Reading the mutations in a nanobody designed against UreE

The starting design is a 124-residue nanobody (VHH) that the prediction cannot seat reliably anywhere on its target, the urease accessory protein UreE from Nocardioidaceae (possibly just one domain of it). Every structure and binding effect here is a computed estimate, not a measurement.

Target sequence: MERAQIAISDVSRHRLRVVTDAGTECVVALPRGVHLSDGAVLSIEDDRAVVVRVEAREWLRIQAHDVSAALRLGHLAGHLHWRVRFQDQELWVGRDDLGADYLARLSTLLEDGAITILDGGCT

Starting nanobody: QVQLVESGGSLVQPGGSLRLSCAASGRTSSIYAMGWFRQAPGKEREFVAAISAKGDSTNYADSAKGRFTLSRDNTKNTVYLQMNSLKPDDTAVYYCAATRYLIRSFSEEFFNYWGQGTQVTVSS

Residues are numbered sequentially along each chain, not by an antibody scheme. All mutations are in the nanobody, and each design is compared with the baseline, meaning the best design so far.

1. I103T replaces a hydrophobic CDR3 residue with a smaller, polar one. Without a settled pose, Ile103 has no known partners. The mutation is predicted to weaken binding and is dropped. The threonine version has no dependable pose either, so contacts cannot explain the difference.

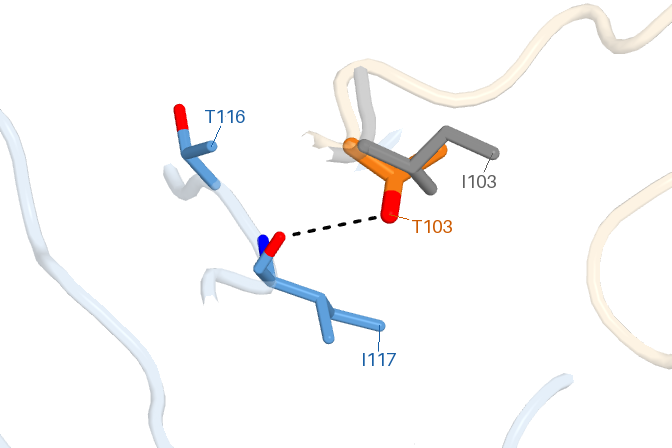
I103T near target Thr116 and Ile117, with the old side chain in gray, the new one in orange and target residues in blue. Here and below, any dashes link polar atoms that lie close in one sampled model; the description keeps to bonds found in a majority of the models.

2. Y32R changes a CDR1 tyrosine, likewise without assignable contacts, to arginine. Computed binding goes up sharply, and this becomes the baseline. The nanobody now has a defined pose, with Arg32 hydrogen bonding to the backbone of target Glu111 and CDR3 lying along the strand around target Ile117. Glu111 sits in a helix just before that strand, and a long, positive hydrogen bond donor plausibly suits this acidic spot.

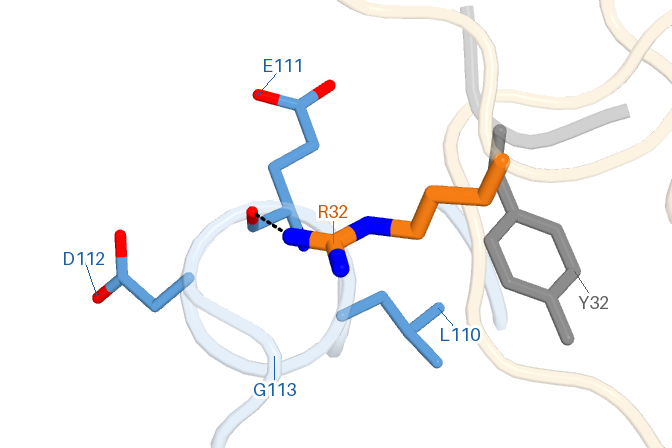
Y32R with target Leu110, Glu111, Asp112 and Gly113.

3. L102I alters a CDR3 leucine that rests against target Gly113 and Thr116 and makes a backbone-to-backbone hydrogen bond with target Ile117. The design comes out far behind in the prediction, so leucine stays. No reliable pose remains. Isoleucine branches right next to the backbone, which may crowd a place where the two main chains need to meet.

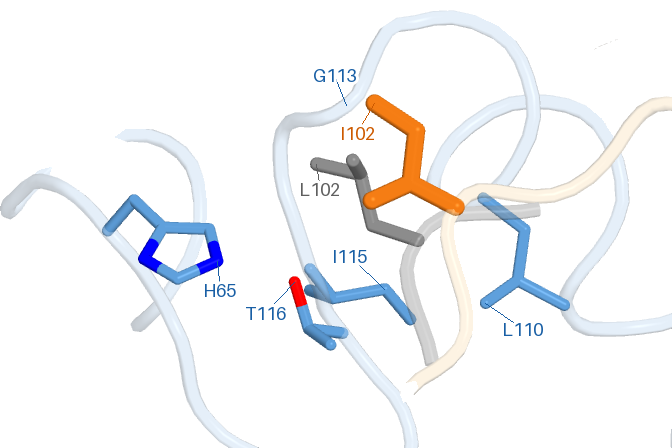
L102I with target His65, Leu110, Gly113, Ile115 and Thr116.

4. F110M swaps out the CDR3 phenylalanine nestled against target Leu60, Leu103, Ile117 and Gly121. This is expected to reduce affinity greatly and is not kept. The pose becomes uncertain. Methionine is hydrophobic too, but its thin, flexible chain probably covers this patch less well than a flat ring.

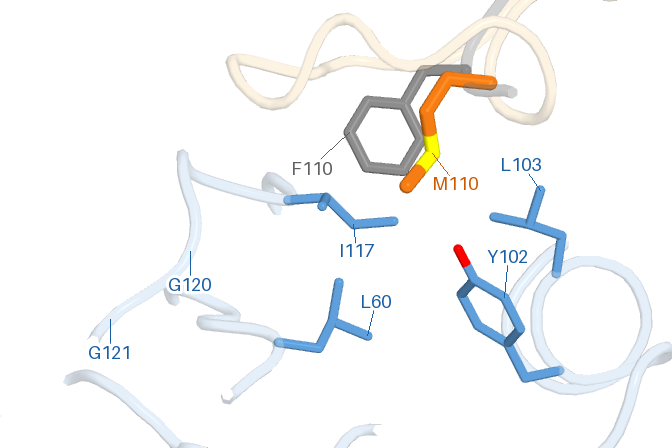
F110M with target Leu60, Tyr102, Leu103, Ile117, Gly120 and Gly121.

5. S107T adds a methyl group to a CDR3 serine that touches target Gly121 and hydrogen bonds to the backbone of target Cys122. Computed binding is essentially unchanged, and the baseline stands. Thr107 only grazes Gly121, the hydrogen bond is gone, and the nanobody's Tyr101 loses contact with target Glu111. These contacts apparently contribute little here.

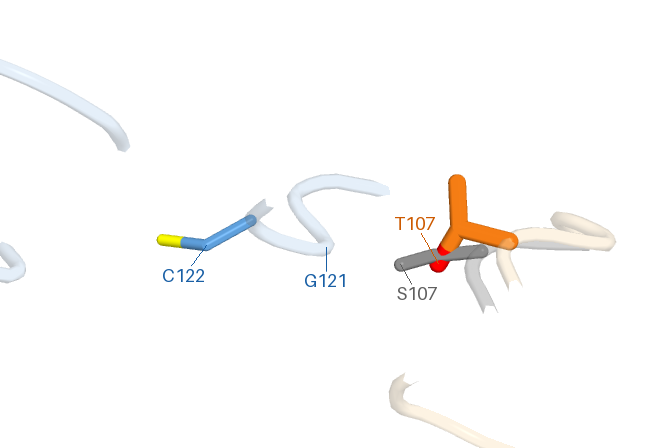
S107T with target Gly121 and Cys122.

6. I103L and S105R come together in CDR3, where Ile103 leans on target Ile117 and Ser105 on target Asp119. The pair is predicted to weaken binding, and neither is carried forward. Leu103 still meets Ile117, while Arg105 stays against Asp119 and adds a salt bridge to target Glu58. The contacts look favorable and do not explain the loss, which cannot be assigned to either mutation.

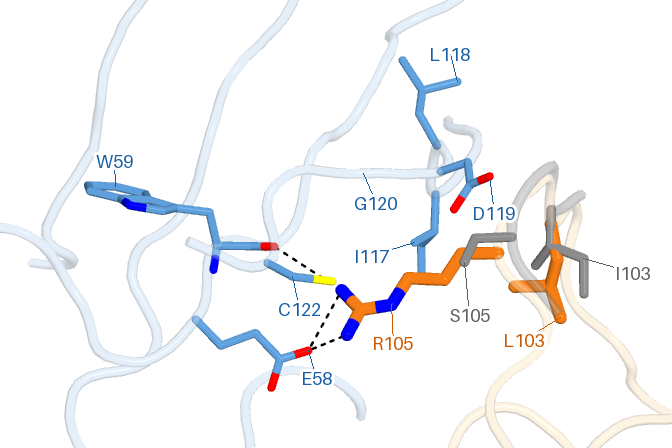
S105R and I103L with target residues including Glu58, Ile117, Leu118 and Asp119.

7. S105D puts an acid in place of the same serine, next to target Asp119. This design comes out ahead in the prediction and takes over as the baseline. Asp105 keeps the Asp119 contact and gains a hydrogen bond to the backbone of target Gly120. That bond to the loop may outweigh the cost of bringing two negative charges close together.

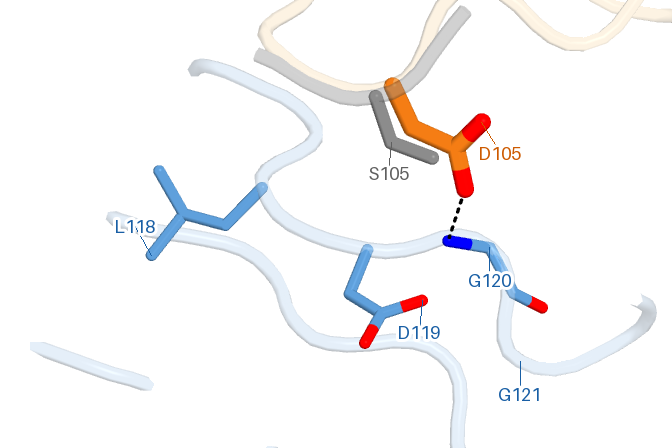
S105D with target Leu118, Asp119, Gly120 and Gly121.

8. I103H introduces a polar ring where the nanobody's Ile103 touches target Ile117. Computed binding goes down steeply, and the mutation is discarded. The model can no longer place the nanobody with confidence. Histidine is probably a poor match for an aliphatic neighbor, and since no design changing Ile103 has helped, isoleucine's particular shape may matter too.

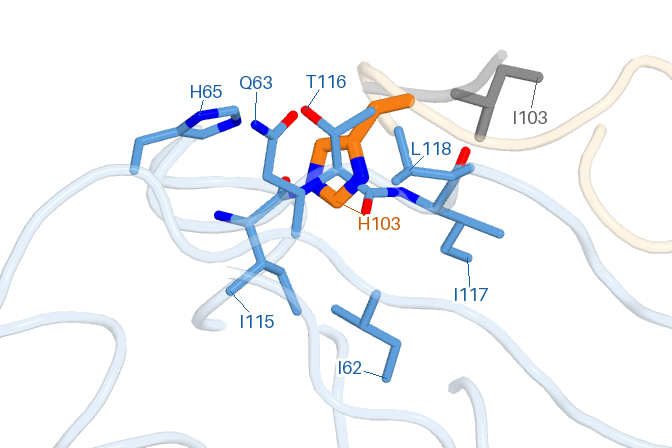
I103H laid onto the earlier design's pose, with target residues including Ile62, His65, Thr116 and Ile117.

9. R104I replaces a CDR3 arginine that lies against target Leu118 and pairs its backbone with that of target Ile117. The predicted result is much weaker binding, so arginine remains. The variant has no settled pose. Although isoleucine might seem a natural partner for leucine, its branched shape may disturb the backbone pairing, whereas arginine's long stem can lie alongside Leu118.

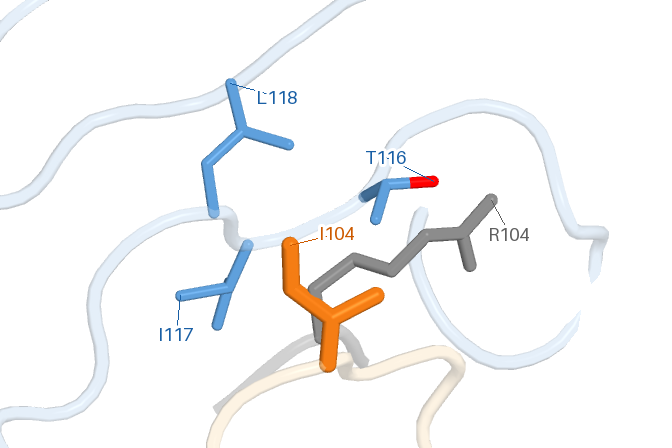
R104I with target Thr116, Ile117 and Leu118.

10. R100S shortens a CDR3 arginine that contacts target Glu111 and forms a salt bridge with it. The design comes out about level in the prediction, leaving Arg100 in the baseline. Ser100 still touches Glu111 and now hydrogen bonds to it. A neutral donor seems to serve about as well as a positive charge here.

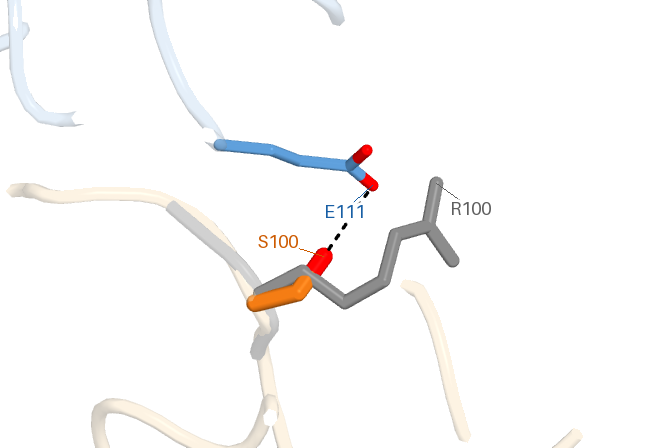
R100S with target Glu111.

11. D105N and E109I remove two acids from CDR3. Asp105 touches target Asp119 and bonds to the Gly120 backbone, while Glu109 makes a salt bridge with target Arg95 and a hydrogen bond with target Tyr102. Together the mutations are expected to reduce affinity substantially, and the design is set aside. Asn105 only brushes target Arg95 and the stretch from Ile117 to Gly120, and Ile109 hardly reaches target Tyr102 and Leu103. The nanobody's Tyr101 also comes off target Glu111. Losing the glutamate's polar bonds is a plausible cause, though this design cannot separate the two changes.

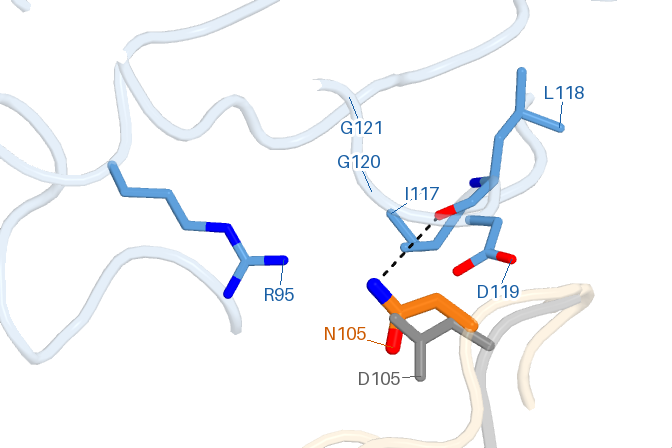
D105N with target Arg95 and the stretch from Ile117 to Gly121.

12. F110L trades the ring of the nanobody's Phe110, now against target Leu103, Ile117 and Gly120, for a smaller aliphatic group. Computed binding drops a long way, and phenylalanine is retained. Leu110 reaches target Leu103 and Ile117 but not Gly120, and the nanobody's Tyr101 again loses target Glu111. As with methionine, hydrophobicity without the ring's breadth appears insufficient.

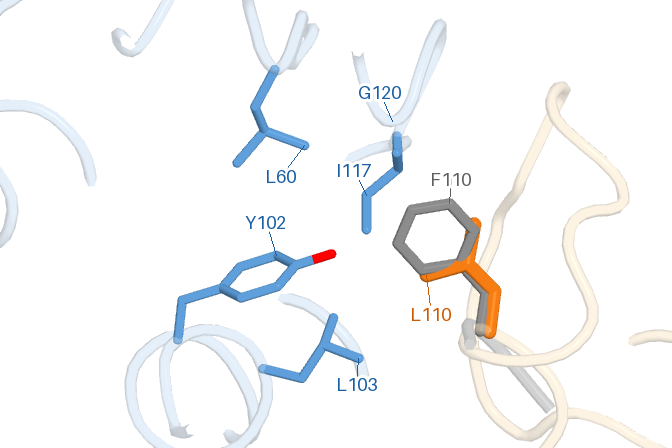
F110L with target Leu60, Tyr102, Leu103, Ile117 and Gly120.

13. L102S puts a small polar residue in place of the nanobody's Leu102, which touches target Gly113 and Thr116 and bonds to the Ile117 backbone. The mutation is predicted to strengthen binding and joins the baseline. Ser102 keeps the Ile117 bond and the Thr116 contact, hydrogen bonds to Thr116, and adds a backbone-to-backbone bond with target Leu110. Elsewhere, the nanobody's Tyr101 gains contact with target Ser107, while Asp105 loses its bond to target Gly120. A small side chain likely lets the main chains approach closely, which also fits the result with isoleucine.

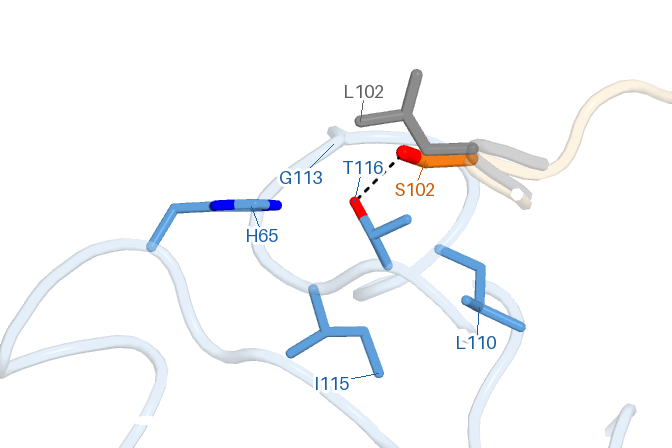
L102S with target His65, Leu110, Gly113, Ile115 and Thr116.

14. F110S removes the ring that, in this baseline, covers target Leu60, Leu103 and Ile117. The design falls far behind in the prediction and goes no further. It has no trustworthy pose, presumably because serine offers neither the size nor the nonpolar surface to cover this patch.

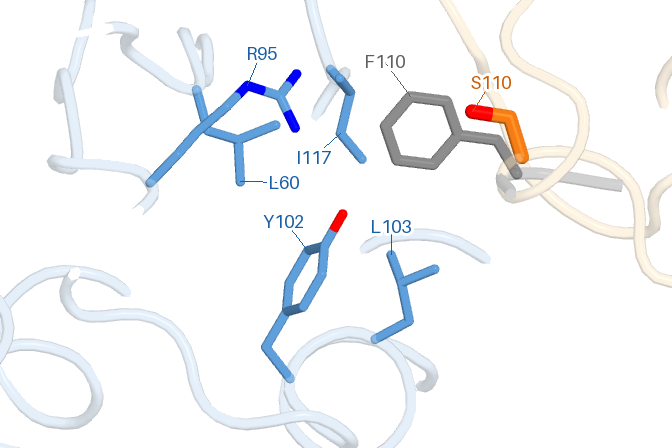
F110S laid onto the earlier design's pose, with target Leu60, Arg95, Tyr102, Leu103 and Ile117.

15. F110Y adds a hydroxyl to the same ring, against target Leu60, Leu103 and Ile117. Expected affinity is about the same, so Phe110 stays. Tyr110 holds on to target Leu103 and Ile117 but not Leu60, and the nanobody's Glu109 loses its salt bridge with target Arg95. Tyrosine is the only tolerated replacement tried here, suggesting that the aromatic ring is what matters. That salt bridge may not be essential by itself.

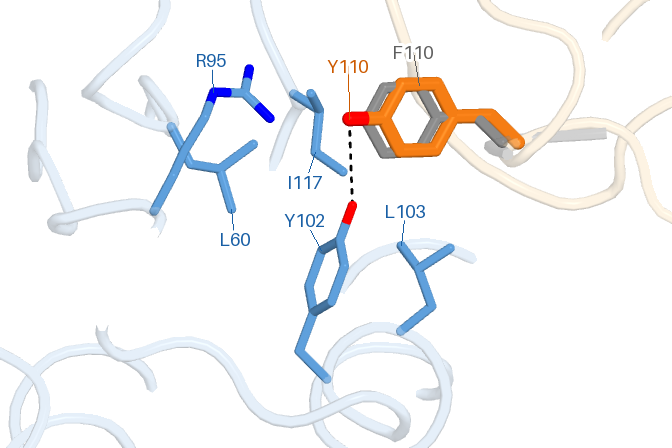
F110Y with target Leu60, Arg95, Tyr102, Leu103 and Ile117.

16. S52Q and D105N change a CDR2 serine with no consistent target contact and the CDR3 aspartate sitting against the like-charged target Asp119. The combination is expected to enhance affinity, and both are kept. Gln52 has no steady contact either. Asn105 lies against target Ile117, Leu118 and Asp119, pairs its backbone with Ile117 and hydrogen bonds to the backbone of Leu118. Relieving the charge repulsion while extending the backbone pairing is a likely explanation, although neither mutation is tested alone. The result also points toward E109I as the problem in design 11, though that baseline was different.

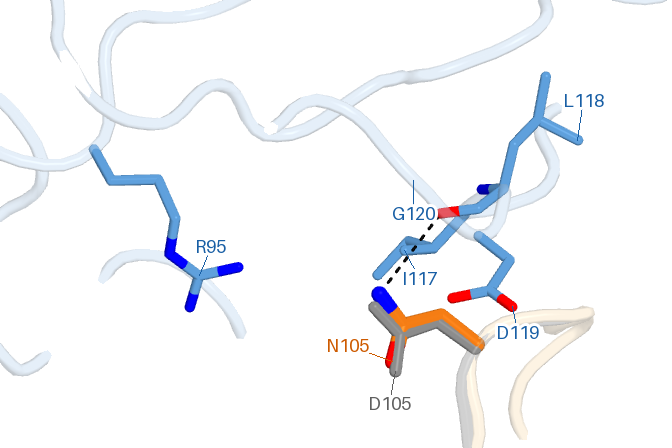
D105N with target Arg95, Ile117, Leu118, Asp119 and Gly120.

Design 16 is the best overall, carrying Y32R, S52Q, L102S and D105N. It has a confidently modelled interface and is predicted to bind far better than the start.

Final nanobody: QVQLVESGGSLVQPGGSLRLSCAASGRTSSIRAMGWFRQAPGKEREFVAAIQAKGDSTNYADSAKGRFTLSRDNTKNTVYLQMNSLKPDDTAVYYCAATRYSIRNFSEEFFNYWGQGTQVTVSS

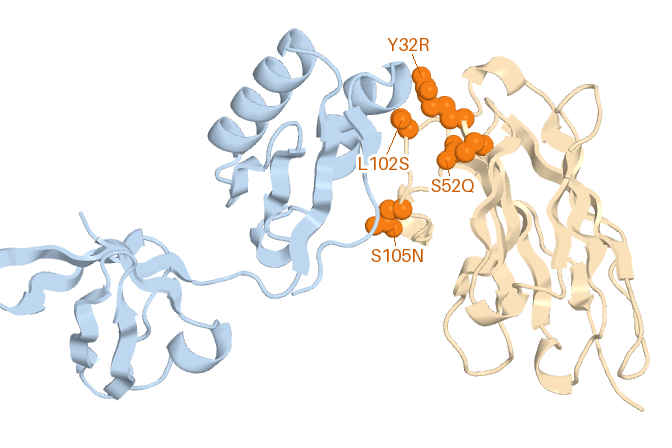
The final complex, with the target in pale blue, the nanobody in pale orange and side chains that differ from the start as orange spheres.

On this target, the predictions favor a CDR3 that pairs its backbone with target Ile117, through nanobody positions 102, 104 and 105. They prefer a small hydrogen-bonding residue at 102, isoleucine at 103, arginine at 104 and a short polar residue at 105, with asparagine in the best design. Nanobody position 110 needs an aromatic ring over target Leu103 and Ile117.

Around target Glu111, the predictions favor arginine at nanobody position 32 and accept arginine or serine at 100, while the untested Tyr101 lies along the helix. The nanobody's Glu109, facing target Arg95 and Tyr102, looks worth keeping. They argue against isoleucine at nanobody positions 102 or 104, polar replacements at 103 and non-aromatic residues at 110.